# Nanobody variants against a probable nicotinate-nucleotide adenylyltransferase

The target was a probable nicotinate-nucleotide adenylyltransferase from bacterial candidate phyla.

Target sequence: MRPGATIPSSPTPWMSGGRRQRSAWKELKNRLGIIGGAFDPIHNGHLIIGQFVLEELKLDQIIFIPALNPPHKKPTTPYELRYEMTALAIQGNPKFIISDIEREISGITYTKVVIESLIQKKPGEYNLIIGADQYLEIDTWYEPEAIFKLVKVIVVPRPGYELTPELPFYQQIIRVNAPLIDISSTRIRELVKQGRSIRYLVPPPVAEYIEKKKLYQ

Starting nanobody, numbered sequentially: QVQLQESGGGLVQAGDSLRLSCAASGRIFSNSDFGWFRQAPGKEREFVAASRQLTYYADSVKGRFTISRNNAKNTVYLQMNSLKPEDTAVYYCVARTLYFDEERGTTVEEEYWGQGTQVTVSS

Predicted complex (target, then binder):
């Protein structure tokens, strides 16, 4: 199987000439977004958020990273199936890439370790994109202070989760006001079990894959 | 608004060391990025070093220059060792501020430049 992810090569050389109108930082290195998750399955909520943040922060690419051995709830669907669904979901968008970097990690695939592995493989400006629900649990993550030293942490809103300035790391996150989207993998799995349609909740190739492999029944 | 003021430039001999300072005022917060650019006479402005979450250097200065910051003083430094005549330039401090604008509901990127400080390296 070809790796589904490509870490961009070194940034292009500086375009110079005394032009202050161009962003010096955009030209310096590739600006990369990271969206990690179980992707059980990946859904249109992930894709919409990825596209919105890509445009709002003028990122060059979004890297989707399916979890292999997450520290908390472990997905019941095998990694290979979740990876394939993710690859299918992003097909046709040259700004979206998939990475199997977690296969290179022994043991629990903590976010901090995943980030370190990405940076070692390809130095660059990394932007970890998480929902407000994930941010509210950030004190439970492995070495969250180190994560903030390694990457910019981008927080998007989630229905029912409000942020207040008293939360840990609040002064260090960068908020992006992406659309509030109430799509979840859990609800999708429930709909499939009930024999109900998931049309428009996932890309058509993902829905076809779920049916073909008889997932979530 | 962010205001940047460079200092520490001057005339030195090849092989000498020099440390540039950049004092920042205004809304400079923990997630701000800093960098140094330079412009030699008759040449285009070029990247030298940046301090983001990690540090980055142009190939021409790797191993000789070190960027660092003192967040308590809102100051960024460029330590320049083993200076060469080709390092002669005006050095500019740059800051990038990225924050959420509550009134607009959007994320804002602002880029600020200092006035520059002259570094001259004689052979």
């Amino acid at each position: 199987m070809r790796p589904g992810a490509t870490i961009p090569s070194s940034p292009t050389p500086w375009m110079s000439g005394g032009r202050r109108q161009r962003s010096a930082w955009k030209e310096l290195k590739n600006r990369l977004g990271i969206i990690g998750g179980a992707f059980d399955p990946i859904h249109n909520g992930h894709l919409i958020i990825g596209q919105f943040v890509l445009e709002e922060l003028k990122l060059d690419q979004i890297i989707f990273i399916p979890a292999l051995n997450p520290p908390h709830k472990k997905p019941t669907t095998p990694y290979e199936l979740r990876y394939e669904m993710t690859a299918l979901a992003i097909q046709g968008n040259p700004k979206f890439i998939i990475s199997d970097i977690e296969r290179e990690i022994s043991g629990i695939t903590y976010t901090k370790v995943v980030i370190e592995s990405l940076i070692q493989k390809k130095p660059g400006e990394y932007n970890l994109i998480i929902g407000a629900d994930q941010y509210l649990e950030i004190d439970t993550w492995y070495e969250p202070e180190a994560i903030f030293k390694l990457v910019k942490v981008i927080v998007v809103p989630r229905p029912g989760y409000e942020l207040t300035p008293e939360l840990p790391f609040y002064q260090q996150i960068i908020r992006v006001n992406a659309p509030l989207i109430d799509i979840s993998s859990t609800r999708i799995r429930e709909l499939v079990k009930q024999g109900r349609s998931i049309r428009y909740l996932v890309p058509p190739p993902v829905a076809e894959y779920i049916e073909k492999k008889k997932l979530y029944q | 608004q962010v205001q940047l003021q460079e200092s520490g430039g001057g005339l030195v001999q090849a092989g000498d060391s020099l440390r540039l300072s950049c004092a920042a005022s205004g809304r400079i917060f923990s997630n701000s990025d800093f960098g140094w650019f330079r412009q030699a006479p008759g040449k285009e402005r070029e990247f030298v070093a940046a301090s983001r979450q990690l540090t980055y250097y142009a190939d021409s200065v790797k191993g000789r220059f070190t960027i660092s910051r003192n967040n308590a003083k809102n100051t960024v430094y460029l330590q320049m060792n083993s200076l060469k005549p080709e390092d002669t330039a005006v050095y500019y401090c740059v800051a990038r501020t990225l924050y959420f604008d509550e009134e607009r509901g959007t994320t804002v990127e602002e880029e600020y430049w200092g006035q520059g400080t002259q570094v001259t390296v004689s052979s």

All structures and effects were predicted computationally rather than measured.

## CDR1 and CDR2

Ser30Asp and Asp33Ser were examined together, and they diminished predicted binding relative to the starting design. Binder Asp33 had rested against target Trp25 and formed a salt bridge with target Lys152, whereas binder Ser30 only grazed the target. The variant could not be placed reliably; loss of the salt bridge was one possible cause.

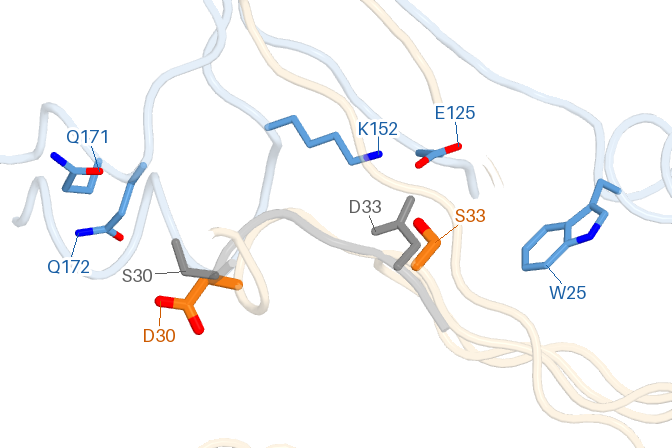
Ser30Asp and Asp33Ser, with old side chains gray and new ones orange, near target Trp25, Lys152 and Gln171 in blue. Throughout, dashed lines are the polar contacts of just the one model drawn; a bond that most other predictions lack is treated as absent in the text.

Predicted binding by the Asp33Gln variant trailed far behind that of the working design, still the starting sequence. No dependable pose emerged. Glutamine is longer and uncharged, suggesting that the site between target Trp25 and Lys152 preferred a short acidic side chain.

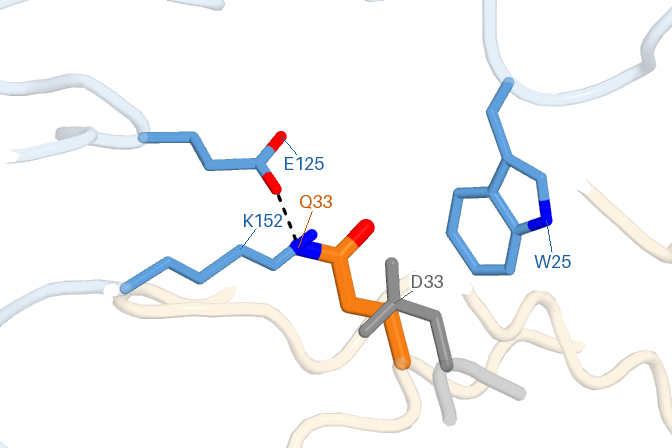
Asp33Gln beside target Trp25, Glu125 and Lys152.

Gly35Leu with Gln53Trp greatly weakened the modelled interaction. Binder Gly35 had brushed target Trp25, and binder Gln53 had lain along target residues 149–152. Either larger side chain might have crowded the interface, although the new arrangement was uncertain.

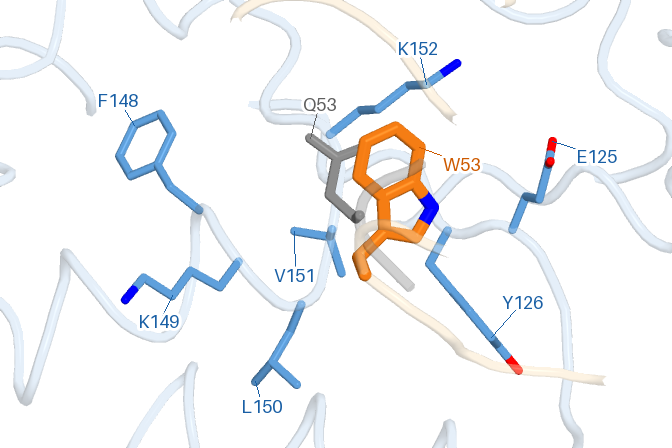
Gln53Trp near target Lys149, Leu150, Val151 and Lys152.

## CDR3 and the surroundings of target Trp25

The binder bearing Leu98Phe, Phe100Leu and Glu102Gln was predicted to bind far worse than the working design. The original residues had respectively contacted target Ile174, rested on target Arg175 and Asn177, and formed a salt bridge with that arginine. Without a reliable pose, altered packing could not be separated from lost charge.

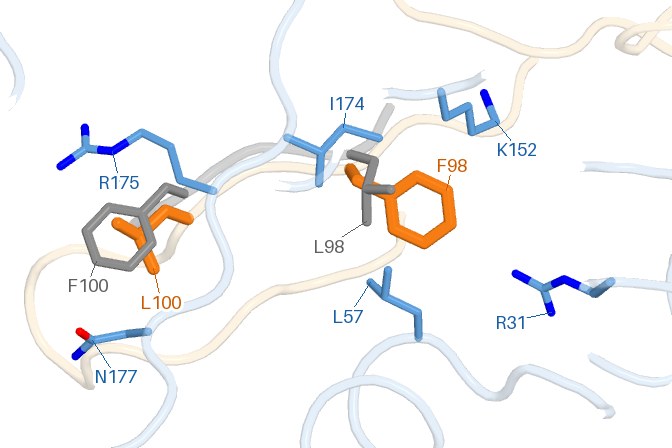
Leu98Phe and Phe100Leu near target Ile174, Arg175 and Asn177.

Carrying Phe100Tyr, the nanobody was expected to be a weaker binder than the working design. Its placement became uncertain with only a hydroxyl added, perhaps because that polar group was poorly accommodated where the ring had met target Arg175 and Asn177.

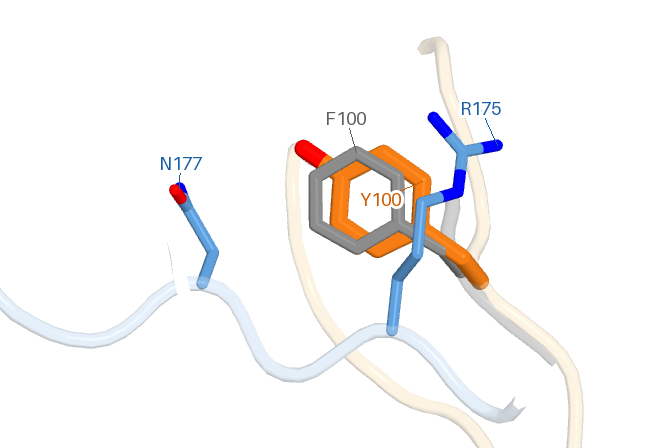
Phe100Tyr beside target Arg175 and Asn177.

Asp33Gly, Phe34Ile and Val94Thr were examined next; they sharply diminished predicted binding and left the pose unresolved. All three original residues had touched target Trp25, though binder Phe34 did so only marginally. Poorer packing around the indole and loss of the salt bridge to target Lys152 were both plausible causes.

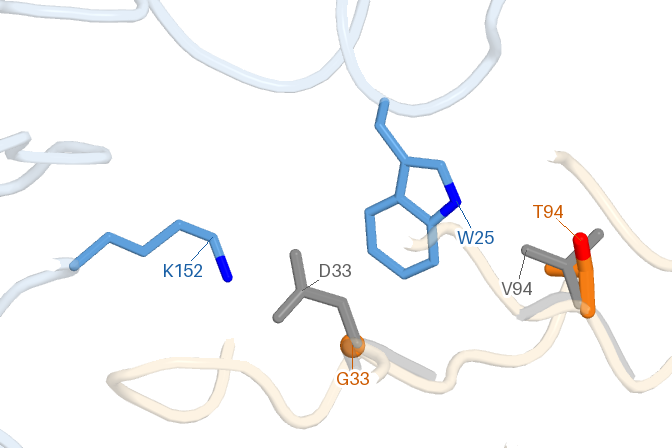
Asp33Gly and Val94Thr, overlaid on the earlier pose, with target Trp25 and Lys152.

Computed binding by the Gly35Arg and Phe100Leu variant fell far below that of the working design, and no trustworthy complex was obtained. The changes introduced bulk and charge near target Trp25 and removed the ring contacting target Arg175 and Asn177. Either could have been responsible.

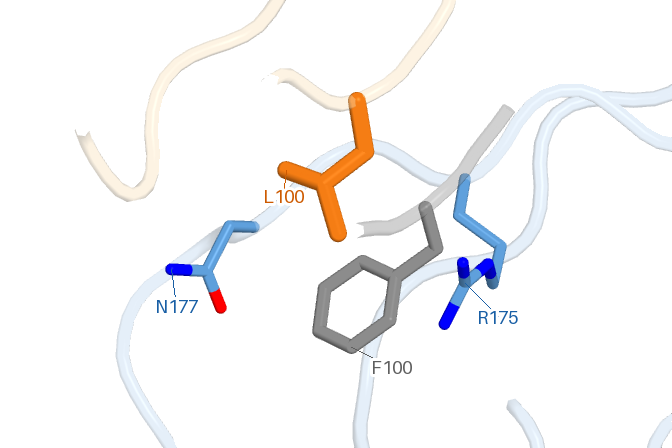
Phe100Leu beside target Arg175 and Asn177.

Arg96Asp with Leu98Ile strengthened the predicted interaction, and this variant became the working design. Binder Arg96 had paired with target Glu125 but sat near the positive target residues Arg31 and Lys152. Aspartate gave up the salt bridge and may have relieved repulsion, while still contacting target Trp25. Binder Ile98 retained the contact with target Ile174.

The pose also shifted: binder Asn31 gained packing against target Lys152 and Ile174, while binder Leu54 left target Ile119. Neither change could be credited alone.

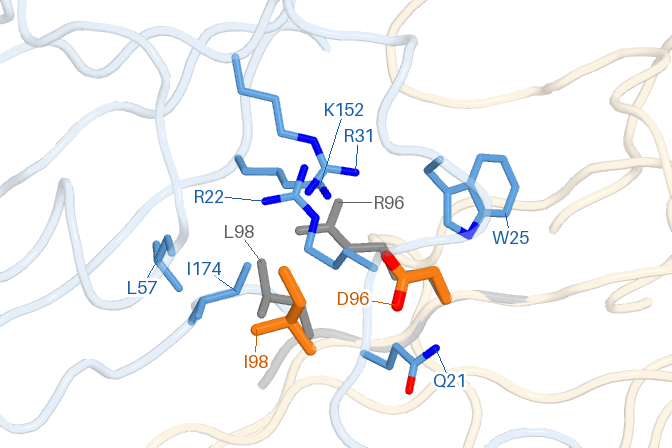
Arg96Asp and Leu98Ile, with the old binder overlaid on the new pose, near target Trp25, Arg31, Lys152 and Ile174.

## CDR2, CDR1 and the base of CDR3

The binder bearing Gln53Asn and Glu102Tyr was predicted to hold the target far less well than the working design. Binder Gln53 had by now contacted target Glu125 and hydrogen-bonded to the backbone of target Tyr126. The shorter asparagine might not have reached, and tyrosine could not preserve the salt bridge to target Arg175. The resulting geometry was unreliable.

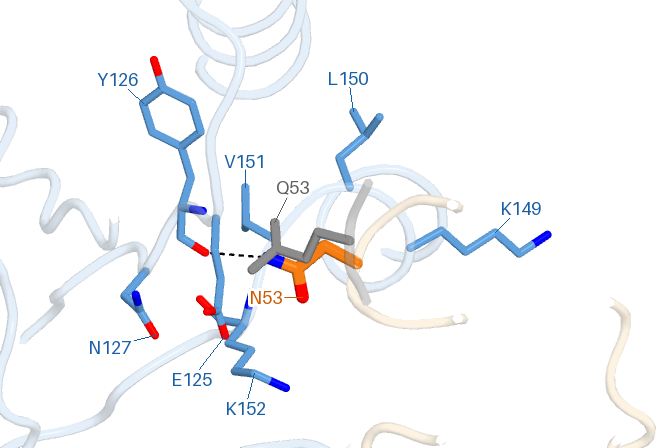
Gln53Asn near target Glu125, Tyr126 and Val151.

Carrying Ala95Pro, the nanobody was modelled as a weaker binder than the working design. Neither residue made steady target contact, but the pose moved and binder Asn31 lost its packing against target Lys152 and Ile174. Proline may have acted indirectly by constraining the CDR3 backbone.

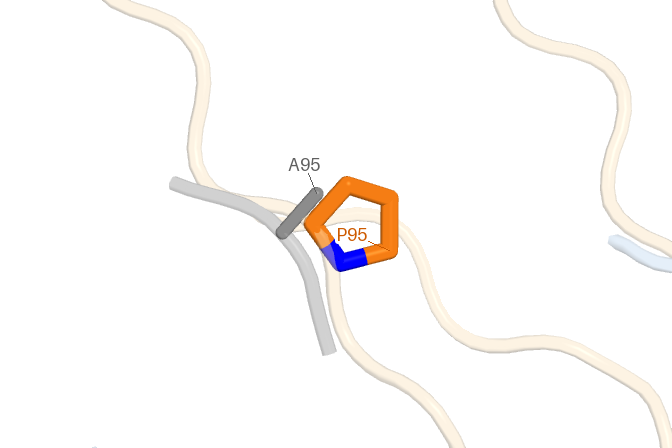
Ala95Pro, with no target residue close enough to be drawn.

Asn31Ile was examined with the reversion Asp96Arg, and the pair diminished predicted binding. Binder position 31 exchanged its contacts with target Lys152 and Ile174, including a backbone hydrogen bond to the lysine, for packing against target Gln172. In the shifted pose, binder Arg96 approached target Arg31 without recovering its salt bridge, possibly leaving repulsion uncompensated.

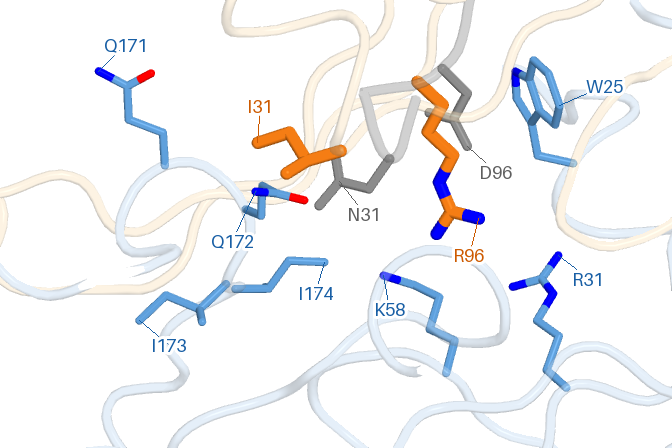
Asn31Ile and Asp96Arg near target Trp25, Arg31, Gln172 and Ile174.

Predicted binding by the Asn31Arg and Asp33Phe variant lagged far behind that of the working design. Binder Asp33 had formed salt bridges with target Arg31 and Lys152, and binder Asn31 had contacted the same lysine. Removing an acid while adding a base probably suited this positive patch poorly, although no credible pose was available.

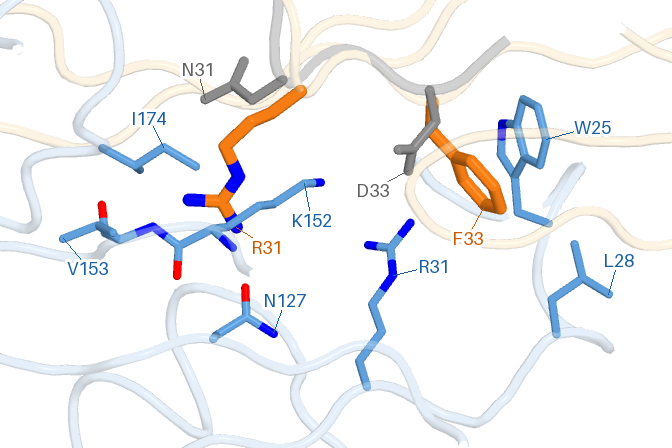
Asn31Arg and Asp33Phe, overlaid on the earlier pose, near target Trp25, Arg31 and Lys152.

Together, Gln53Asn, Ala95Pro and Asp96Arg greatly strengthened the modelled interaction, and all were carried forward. In a shifted pose, binder Asn53 hydrogen-bonded to the backbone of target Phe148 and Val151, replacing the glutamine's bond to target Tyr126. Binder Pro95 grazed target Trp25, and binder Arg96 regained the salt bridge to target Glu125 despite nearby positive charges. Elsewhere, binder Arg45 and Val94 gained hydrogen bonds to target Arg22 and Trp25, respectively, and binder Leu54 returned to target Ile119.

Each change had previously appeared in a variant that fared worse, suggesting that their value depended on the combination and the pose it allowed.

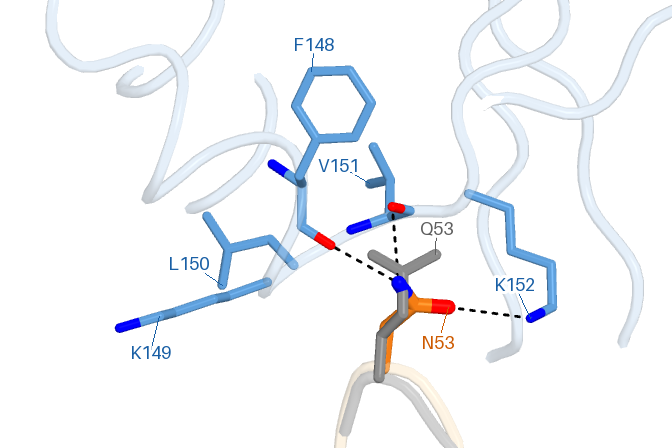
Gln53Asn, with the old binder overlaid on the new pose, beside target Phe148, Lys149 and Val151.

## The periphery of CDR3

The binder bearing Val108Ser and Tyr112Thr was predicted to bind far worse than the new working design. Neither position contacted the target steadily before or after, so direct contacts did not explain the result. The pose moved and binder Phe37 lost contact with target Trp25, perhaps because the smaller polar residues supported the loop less well.

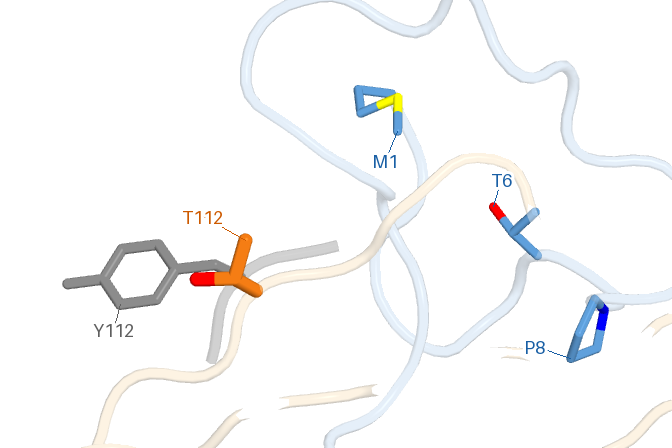
Tyr112Thr with target Met1, Thr6 and Pro8.

Carrying Tyr99Asp and Tyr112Leu, the nanobody was expected to bind much more weakly and could not be positioned with confidence. Binder Tyr99 had only brushed target Arg2, so contacts again explained little. This variant and the preceding one both lacked binder Tyr112, hinting at a structural role that neither isolated.

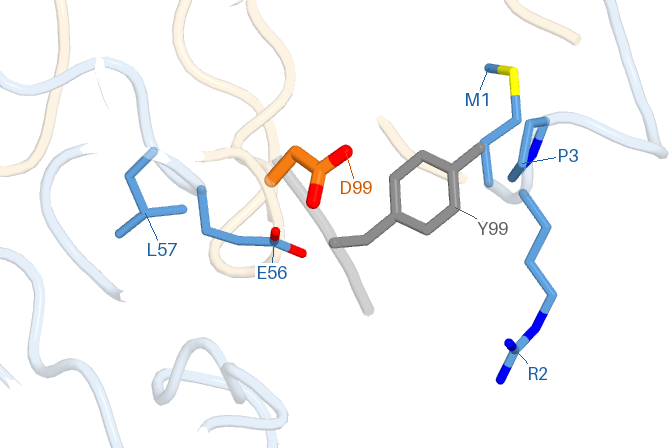
Tyr99Asp, overlaid on the earlier pose, near target Arg2, Glu56 and Leu57.

## CDR2 and central CDR3

Arg52Val was examined alone; it enhanced predicted binding and entered the working design. The arginine had no longer made steady target contact, whereas valine, after a shift in pose, packed against target Trp25 and Glu125. A compact nonpolar side chain apparently suited this site better than a long, flexible cation.

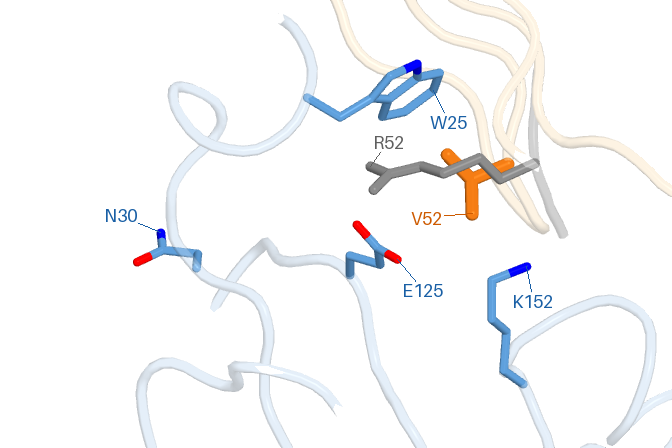
Arg52Val near target Trp25, Glu125 and Lys152.

Predicted binding by the Asn53Leu, Arg96Phe and Phe100Trp variant fell far short of that of the working design. The changes removed the amide bonded to the target backbone, eliminated the charge paired with target Glu125, and enlarged the ring beside target Arg175. The pose was uncertain, and any of these could have contributed.

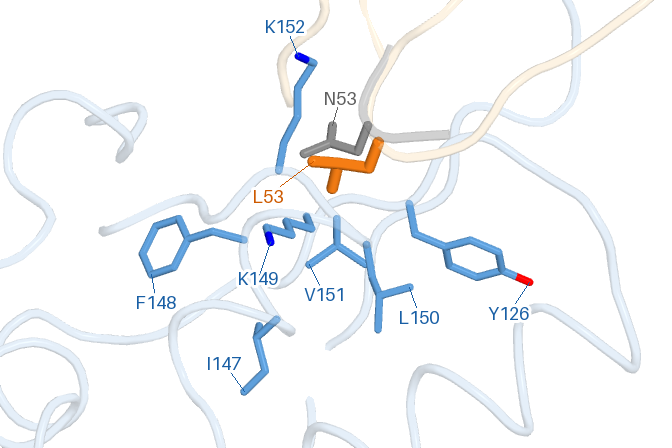
Asn53Leu, overlaid on the earlier pose, near target Phe148, Leu150 and Val151.

## The whole interface

The best design carried Arg52Val, Gln53Asn, Ala95Pro and Leu98Ile. Its interface was confidently modelled, and its predicted binding far surpassed that of the starting nanobody.

Final sequence: QVQLQESGGGLVQAGDSLRLSCAASGRIFSNSDFGWFRQAPGKEREFVAASVNLTYYADSVKGRFTISRNNAKNTVYLQMNSLKPEDTAVYYCVPRTIYFDEERGTTVEEEYWGQGTQVTVSS

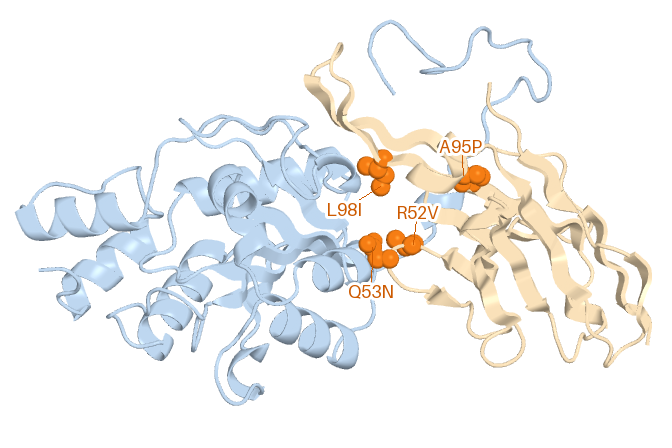
The final complex, with the target pale blue, the binder pale orange and side chains differing from the start as orange spheres.

The predictions favored surrounding target Trp25 with binder Asp33, Phe37, Ala50, Val52, Arg96 and Glu111, with a compact nonpolar residue at position 52. Binder Asp33, Arg96, Glu102 and Glu109 supplied charges complementary to target Lys152, Glu125, Arg175 and Arg31, respectively. A short amide at binder position 53, bonded to the target backbone, was favored in combination with Pro95 and Arg96. The target strand spanning Ile174 to Asn177 was best served by an aliphatic residue at binder position 98 and phenylalanine at 100, while binder Thr107 hydrogen-bonded to its backbone.

The predictions disfavored replacing binder Asp33 or Phe100. On the weaker evidence of combined changes, they also argued against adding bulk at binder Gly35, removing the charge of Glu102, or replacing the peripheral CDR3 residues Tyr99, Val108 and Tyr112.